# Mutating an antibody Fv against a DUF523 domain-containing protein

The target was a bacterial DUF523 domain-containing protein: MLVSACLLGCRCRWDGRDKLDAALVGRIGSDAVAFCPEEAAGLGTPRPRASFQGGDGEAVWSGKARVLDEHGRDVTRDFKRGAARALAAALGAGLTSAVLKEGSPSCGTGWVEVEGVRVGGVGVTAALFARAGLMTAPA

The starting Fv, with VH and VL each numbered sequentially, was: VH: QVQLQQSGAELMKPGASVKISCKATGYIFTHYFLEWVKQRPGHGLEWIGEILPIIDLLNYNEKFKGKATFTADTSSNTAYMQLSSLTSEDSAVYYCARFDYTSTKSVMYWGQGTSVTVSS VL: DIKMTQSPSSMYASLGERVTITCKASQDINNFLSWFQQKPGKSPKTLIYRASNLADGVPSRFSGSGSGQDYSLTISSLEYEDMGIYYCLQYFKNPKTFGSGTKLEIK

Backbone model:
């Protein structure tokens, strides 16, 4: 099972913090493979906060939306690169499922922020995983 | 045993096109990025781009857009790179390589290389 | 594009000597750096990935270090089989970019 690295105690969020989920760690044990799509994309830690414009992660892959950081820079290519690297890592490890950090522009599985507003939708990585047939679940 | 077997040397005329093959064995072809790299004496190594076959995701170095075109045949586990409008600057050894992005390894496994010579 | 400045371009060293090759990136690459060895007429072989991790089957005399923009490959005790050309590669951002190479010869 691939797991967003911050959920396992890695300090790889945009703000340099983790989102350790002790209940999740107890459920999955040591079988987890940790990955941070945004760090794999070369965005660094810490990094400017990012959000969607025009739609969610599925709209990004359809060419109808983009991801902007808080300085107005277009980081869509970076998020797509990180998502593709995460997918390759999951597939190379023989994984069929992932637990992803909810609400993240990369990993959100049920909701994301678009133009500052919480909406139903998926992150860039979650969207790509779904297209490739990997099951995703929120943390 | 990851193995990448490339097609043989090519002697080409200017203006022609050439298609280099890279046959993968020992791993699940569709599940890894496959990289293309150019090596020319005096110019070192240059990354041309990559393909992730399972979703046909293509990333080109901007320098090689219009020159190189990647395809993959998942039924034969073979990646292809076509080089168009050949010039003497395209004379080089071309490698394919598999990139492993797992969190515990980020290793490239290289093919043996394909020499392309463009005559004047 | 991230430029990789590799030095030295060539060097001679004696058997048993400690050898250090460096690469400097034009920006922070967060340890997304690999080292390769290429022998004449052969394809490159991965030595080090993620700046400091030894690839499978690579002798323990090889090590990688560094962070940020500055990275080094060290051979603790040079052996005859270590002759060849060494390259670094950043894979932090696309396009991936290589250093210009270091030719290592035994004197």
């Amino acid at each position: 099972m691939l797991v967003s690295a911050c959920l396992l105690g890695c300090r790889c969020r945009w703000d340099g913090r983790d989102k350790l989920d002790a209940a999740l760690v107890g459920r999955i044990g040591s079988d987890a493979v940790a990955f941070c799509p945004e760090e794999a994309a070369g965005l660094g830690t810490p990094r400017p906060r990012a959000s969607f414009q025009g739609g969610d992660g599925e709209a990004v892959w359809s060419g109808k939306a983009r991801v902007l950081d808080e300085h107005g820079r277009d980081v869509t290519r970076d998020f797509k690169r990180g998502a593709a690297r995460a997918l390759a890592a999951a597939l190379g490890a023989g994984l069929t499922s992932a637990v992803l950090k909810e609400g993240s522009p990369s990993c959100g599985t049920g909701w994301v922020e678009v133009e500052g507003v919480r909406v139903g939708g998926v992150g860039v990585t979650a969207a790509l995983f779904a297209r490739a047939g990997l099951m995703t679940a929120p943390a | 045993q990851v193995q990448l077997q490339q097609s043989g040397a090519e002697l080409m005329k200017p203006g022609a096109s050439v298609k280099i093959s890279c046959k993968a064995t020992g791993y699940i072809f569709t599940h890894y990025f496959l990289e293309w790299v150019k090596q020319r004496p005096g110019h070192g190594l240059e990354w041309i781009g990559e393909i992730l076959p399972i979703i046909d995701l293509l990333n080109y170095n901007e320098k090689f857009k219009g020159k190189a075109t990647f395809t993959a045949d998942t039924s034969s586990n073979t990646a292809y790179m076509q080089l168009s409008s050949l010039t003497s600057e395209d004379s080089a050894v071309y490698y394919c390589a598999r990139f492993d992005y797992t969190s515990t390894k980020s290793v490239m496994y290289w093919g043996q290389g394909t020499s392309v010579t463009v005559s004047s | 594009d991230i430029k990789m400045t590799q030095s030295p371009s060539s060097m001679y060293a004696s058997l048993g000597e400690r050898v250090t090759i460096t690469c400097k990136a034009s920006q922070d690459i967060n340890n997304f750096l690999s080292w390769f060895q290429q022998k004449p007429g052969k394809s490159p072989k991965t030595l080090i990935y993620r700046a400091s991790n030894l690839a499978d089957g690579v002798p323990s005399r090889f090590s990688g270090s560094g962070s940020g923009q500055d990275y080094s490959l060290t051979i603790s005790s040079l052996e005859y089989e270590d002759m060849g050309i060494y390259y670094c590669l950043q894979y932090f951002k696309n396009p991936k970019t290589f250093g210009s190479g270091t030719k290592l010869e035994i004197k």

All structures and binding changes were computed predictions, not laboratory measurements.

1. VH H31→L / VL F32→Y / VL N94→L was predicted to be severely damaging, so the starting design remained the reference. Originally, VH H31 lay against target L91 and VL F32 against target A40, while VL N94 touched target R81 and hydrogen-bonded to target R85. Leucine cannot form side-chain hydrogen bonds, which may have mattered, but the mutant could not be placed reliably and no single mutation could be blamed.

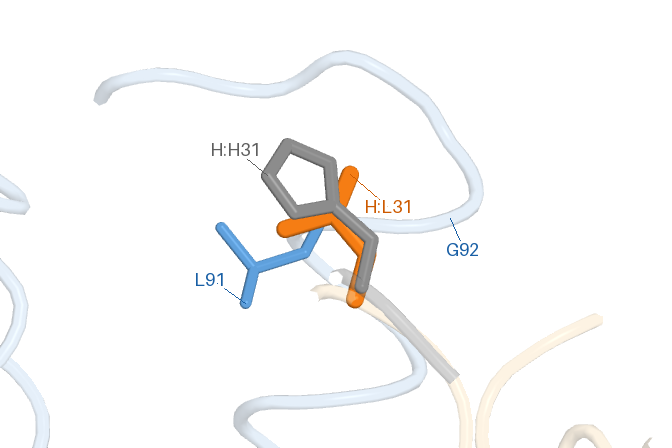
VH H31→L is overlaid on the reference pose near target L91 and G92, with the old side chain gray, the new one orange and target residues blue. Dashes in these pictures mark polar contacts in a single prediction; a bond that most other predictions lack is treated as absent in the text.

2. VH I55→V / VH L57→A / VH T102→V greatly underperformed the reference in silico. VH I55 had rested on target L87 and L128, VH L57 had grazed target W61 and A84, and VH T102 had skimmed target A89, G92 and A93. Two side chains shrank and a third lost its hydroxyl, but these effects could not be separated, and no dependable binding geometry emerged.

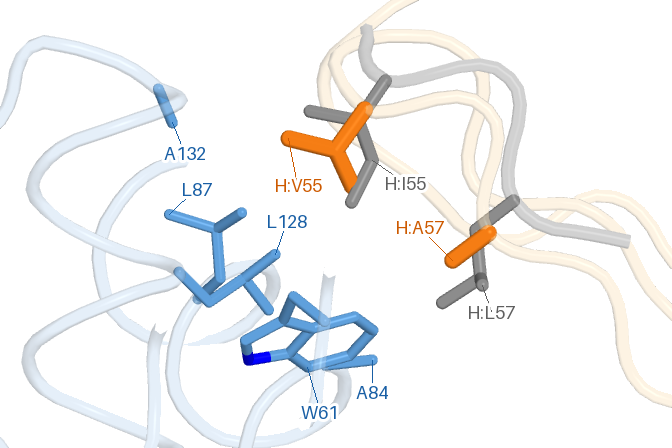
VH I55→V and VH L57→A are shown with target W61, A84, L87, L128 and A132.

3. VL F92→V was predicted to be advantageous and became the reference. Valine kept the contact with target G42, while its backbone hydrogen bond moved from target R85 to R81. VL K93 lost its packing on target G42, as did VL N94 on target R81. A smaller side chain may have let the binder loop settle more comfortably against this glycine-containing target loop.

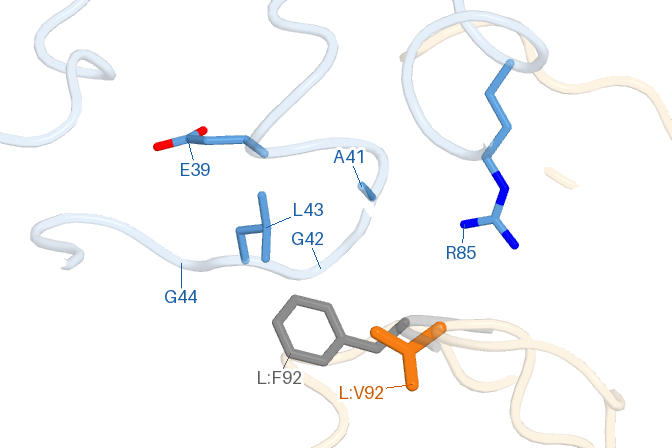
VL F92→V is shown with target E39, A41 through G44, and R85.

4. With VL Y91→V, the design underperformed the new reference in silico. The backbone hydrogen bond to target R85 survived, but the bond between VL V92 and target R81 disappeared. VL K93 returned to target G42, and VL N94 bonded to target R85. The tyrosine ring may therefore have acted indirectly, supporting the shape of its loop.

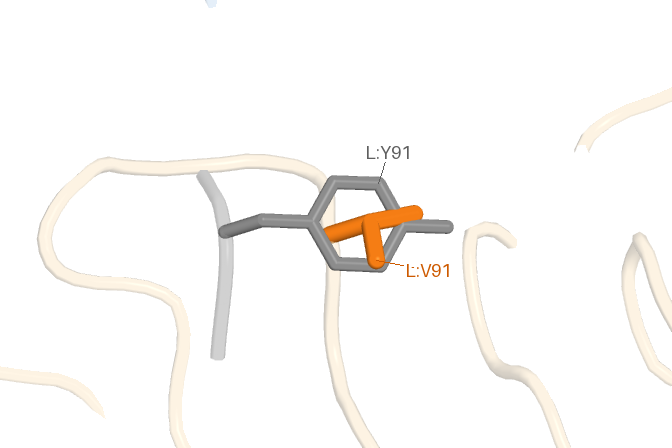
VL Y91→V is shown with no target residue near enough to draw.

5. VH F33→L was predicted to be highly damaging. Phenylalanine had covered target A84 and A88, whereas leucine only brushed A88. VH I55 also left target L87, while VH L52 met that residue and VH L57 met target W61. Alanines one turn apart leave a flat patch on a helix, which probably suited a broad ring better than a branched side chain.

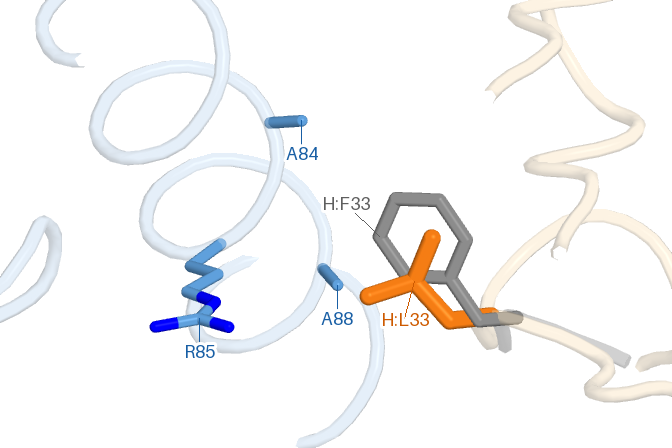
VH F33→L is shown beside target A84, R85 and A88.

6. VH Y32→L / VH F33→D / VH S103→D underperformed by a wide margin in silico, yielding no trustworthy complex. VH Y32 had touched target G92 and hydrogen-bonded to its backbone, VH F33 had covered target A84 and A88, and VH S103 had lightly contacted target A34 and F35. Burying a carboxylate against alanines is costly and offered one plausible explanation, although the other mutations may have contributed.

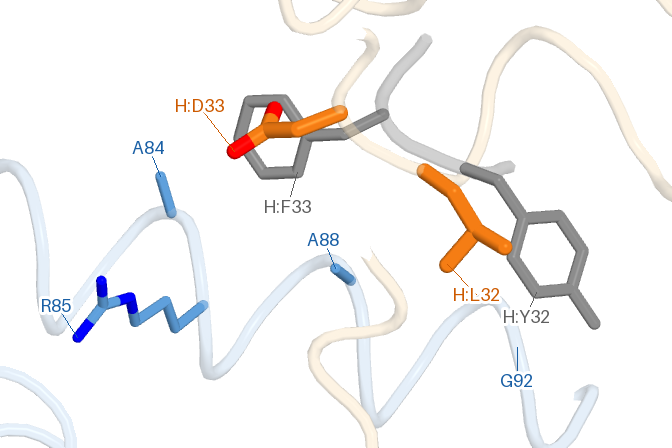
VH F33→D and VH Y32→L are shown with target A84, R85, A88 and G92.

7. VH F99→W was predicted to be tolerated, with no clear gain, and was not retained. Neither ring made a persistent target contact, consistent with the neutral result.

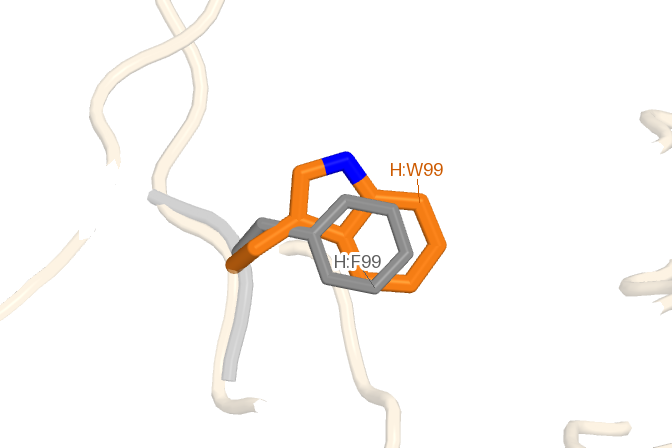
VH F99→W is shown without target residues, none being close enough to include.

8. VH F33→Y / VH L57→W / VL N30→V roughly matched the reference in silico and was set aside. VH Y33 preserved the packing on target A84 and A88 and added R85. VH W57 exchanged faint contacts with target W61 and A84 for packing on target K80, and the marginal contact of VL residue 30 shifted from target G44 to G42. The result fitted an aromatic preference at VH 33, though opposing effects could have cancelled.

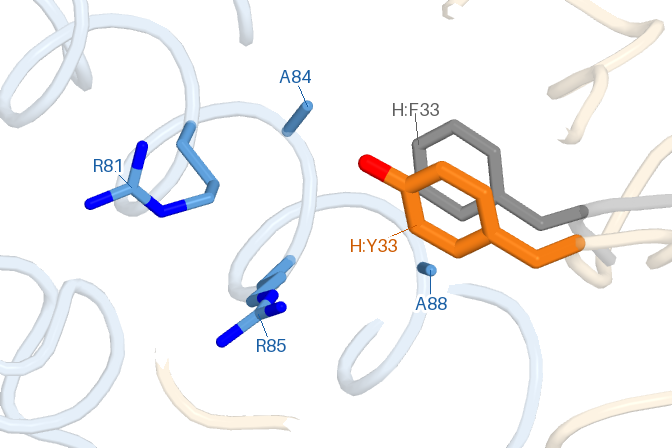
VH F33→Y is shown beside target R81, A84, R85 and A88.

9. VH H31→F / VH I55→M / VL K93→Y was predicted to be damaging. VH F31 still met target L91, and VH M55 kept target L87 and L128 but traded A132 for W61 and A84. VL K93 had touched target R81 near the like-charged target R73; tyrosine instead lay on target G42 and bonded to its backbone. VL F32 reached target E39 and VL N94 bonded to target R85, but VL V92 lost its bond to target R81. That loss echoed mutant 4 and may have mattered, although no mutation was isolated.

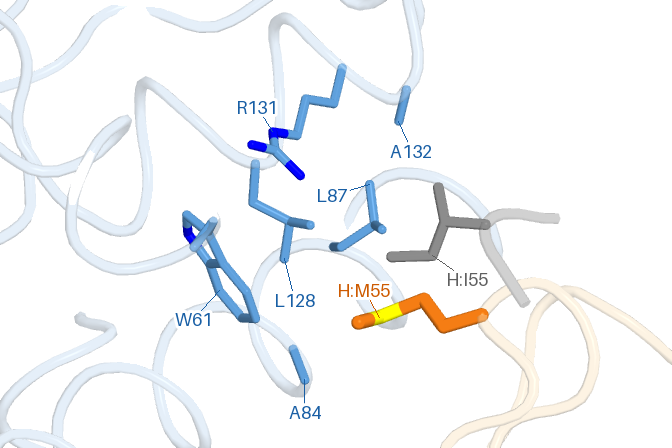
VH I55→M is shown among target W61, A84, L87, L128, R131 and A132.

10. For VL N30→R, predicted binding was essentially unchanged, and the reference stood. Arginine lay against target G44, which asparagine had only grazed, so a closer contact at this edge apparently added little.

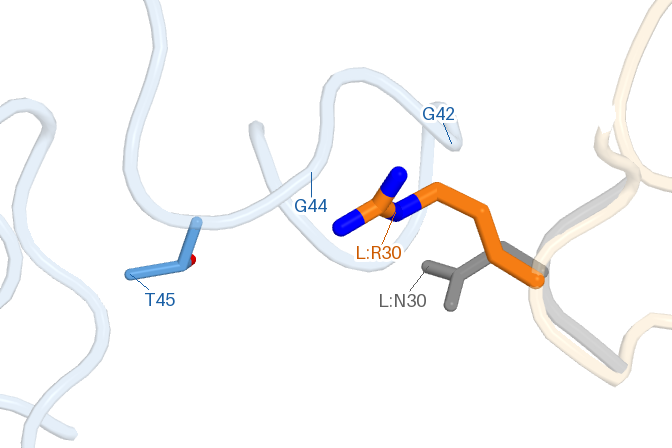
VL N30→R is shown near target G42, G44 and T45.

11. VH I55→W underperformed drastically in silico. Isoleucine had nestled among target L87, L128 and A132, whereas the tryptophan mutant could not be positioned with confidence. The indole was probably too large for this hydrophobic pocket.

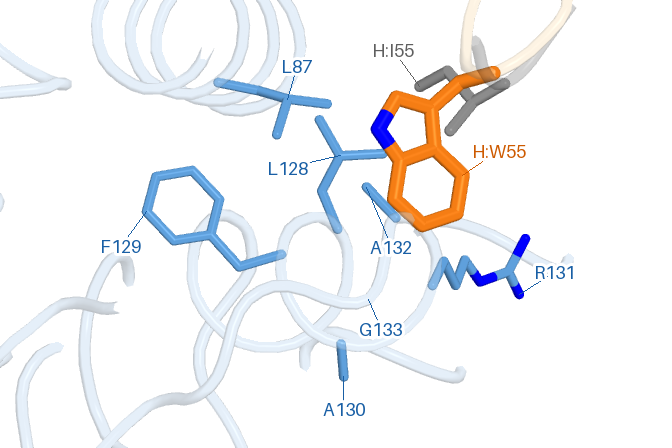
VH I55→W is overlaid on the reference pose beside target L87 and L128 through G133.

12. VH I55→V outperformed the reference in silico and was carried forward alongside VL V92. Valine retained target L87, L128 and A132 and added R131, while VH Y101 gained packing on target A88. Removing one carbon may have allowed a closer fit. The same mutation had appeared in mutant 2, suggesting that the earlier loss arose from its companion mutations or the different background.

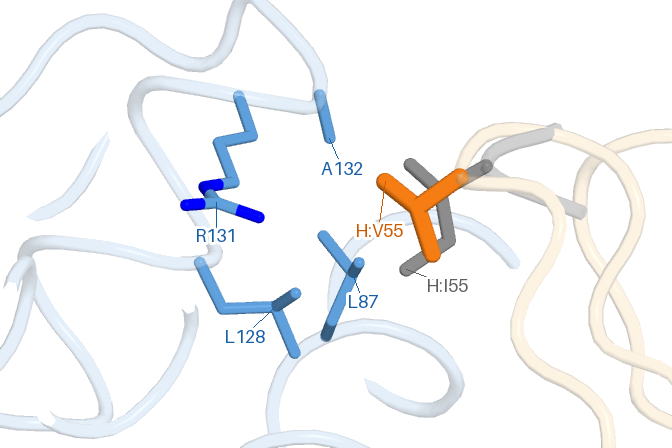
VH I55→V is shown among target L87, L128, R131 and A132.

13. VH Y32→H / VH F99→W / VH Y101→I was predicted to be advantageous, and all three mutations entered the reference. VH H32 only brushed target G92, losing the tyrosine's hydrogen bond, and VH T102 also lost its packing there. VH I101 stayed on target R85 and A88 but gave up target A89 and the hydrogen bond to R85. VH W99 and VH F33 now both lay against that arginine. Enclosing its long side chain may have outweighed the lost bonds. Since VH W99 had been neutral in mutant 7, any benefit from it presumably depended on context, and credit belonged to the set.

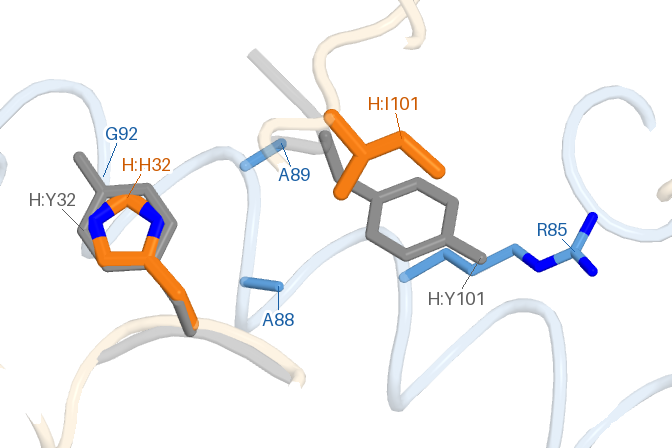
VH Y101→I and VH Y32→H are shown with target R85, A88, A89 and G92.

14. VL K93→R performed on a par with the reference in silico and was not adopted. Both side chains lay against target R81, although arginine brought its positive charge close to that residue's own. Any added repulsion appeared small or offset.

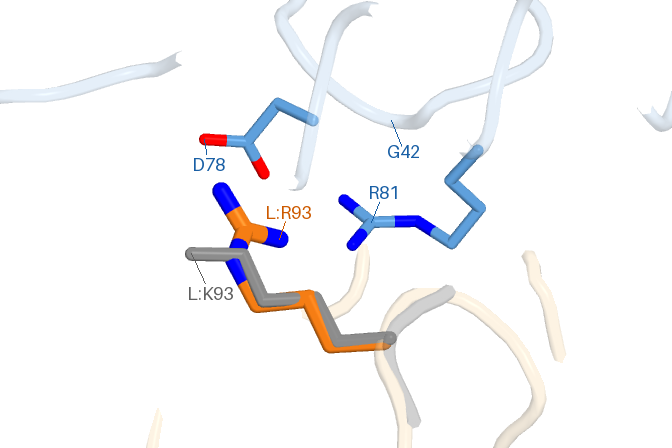
VL K93→R is shown near target G42, D78 and R81.

15. VH I54→V was predicted to be neutral, leaving the reference in place. Valine contacted target L91 as isoleucine had, suggesting that the extra carbon was dispensable.

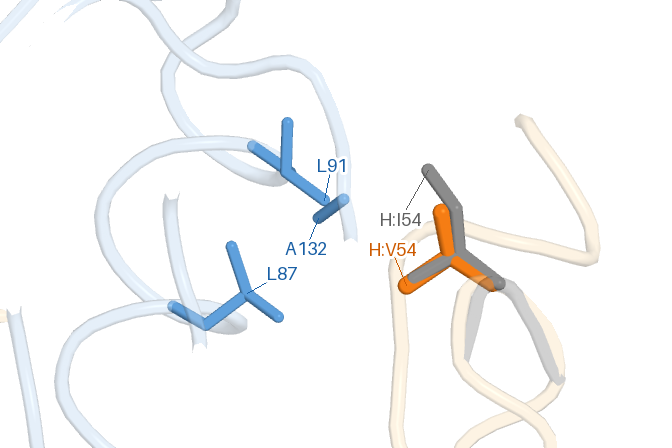
VH I54→V is shown with target L87, L91 and A132.

The best design was mutant 13, which carried VH Y32→H / VH I55→V / VH F99→W / VH Y101→I / VL F92→V. It far outperformed the start in silico and had a confidently modelled interface.

Its sequence was: VH: QVQLQQSGAELMKPGASVKISCKATGYIFTHHFLEWVKQRPGHGLEWIGEILPIVDLLNYNEKFKGKATFTADTSSNTAYMQLSSLTSEDSAVYYCARWDITSTKSVMYWGQGTSVTVSS VL: DIKMTQSPSSMYASLGERVTITCKASQDINNFLSWFQQKPGKSPKTLIYRASNLADGVPSRFSGSGSGQDYSLTISSLEYEDMGIYYCLQYVKNPKTFGSGTKLEIK

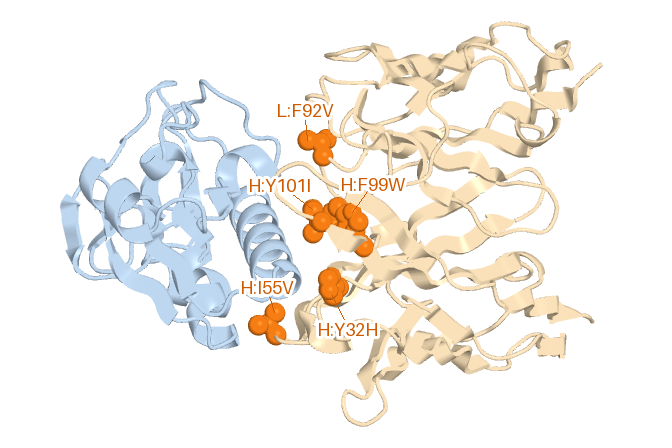
The final complex is shown with the target pale blue, the binder pale orange and side chains that differ from the start as orange spheres.

Overall, the predictions favored a largely nonpolar surface fitted to the target helix bearing A84, R85, A88 and L91. They preferred an aromatic ring at VH 33 over the two alanines and a small branched side chain, valine, at VH 55 among target L87, L128, R131 and A132. Either isoleucine or valine served at VH 54, which shared target L91 with VH H31. VH W99 and VH I101 flanked target R85 and were favored as a set with VH H32. In VL, the predictions favored tyrosine at 91 and valine at 92, with backbone hydrogen bonds to target R85 and R81 respectively, accompanied by VL F32 on target A40 and lysine or arginine at VL 93 on target R81.

The predictions argued against tryptophan at VH 55, leucine at VH 33 and valine at VL 91. Less certainly, they also disfavored a negative charge over the target's alanine patch and changes that displaced the bond between VL V92 and target R81.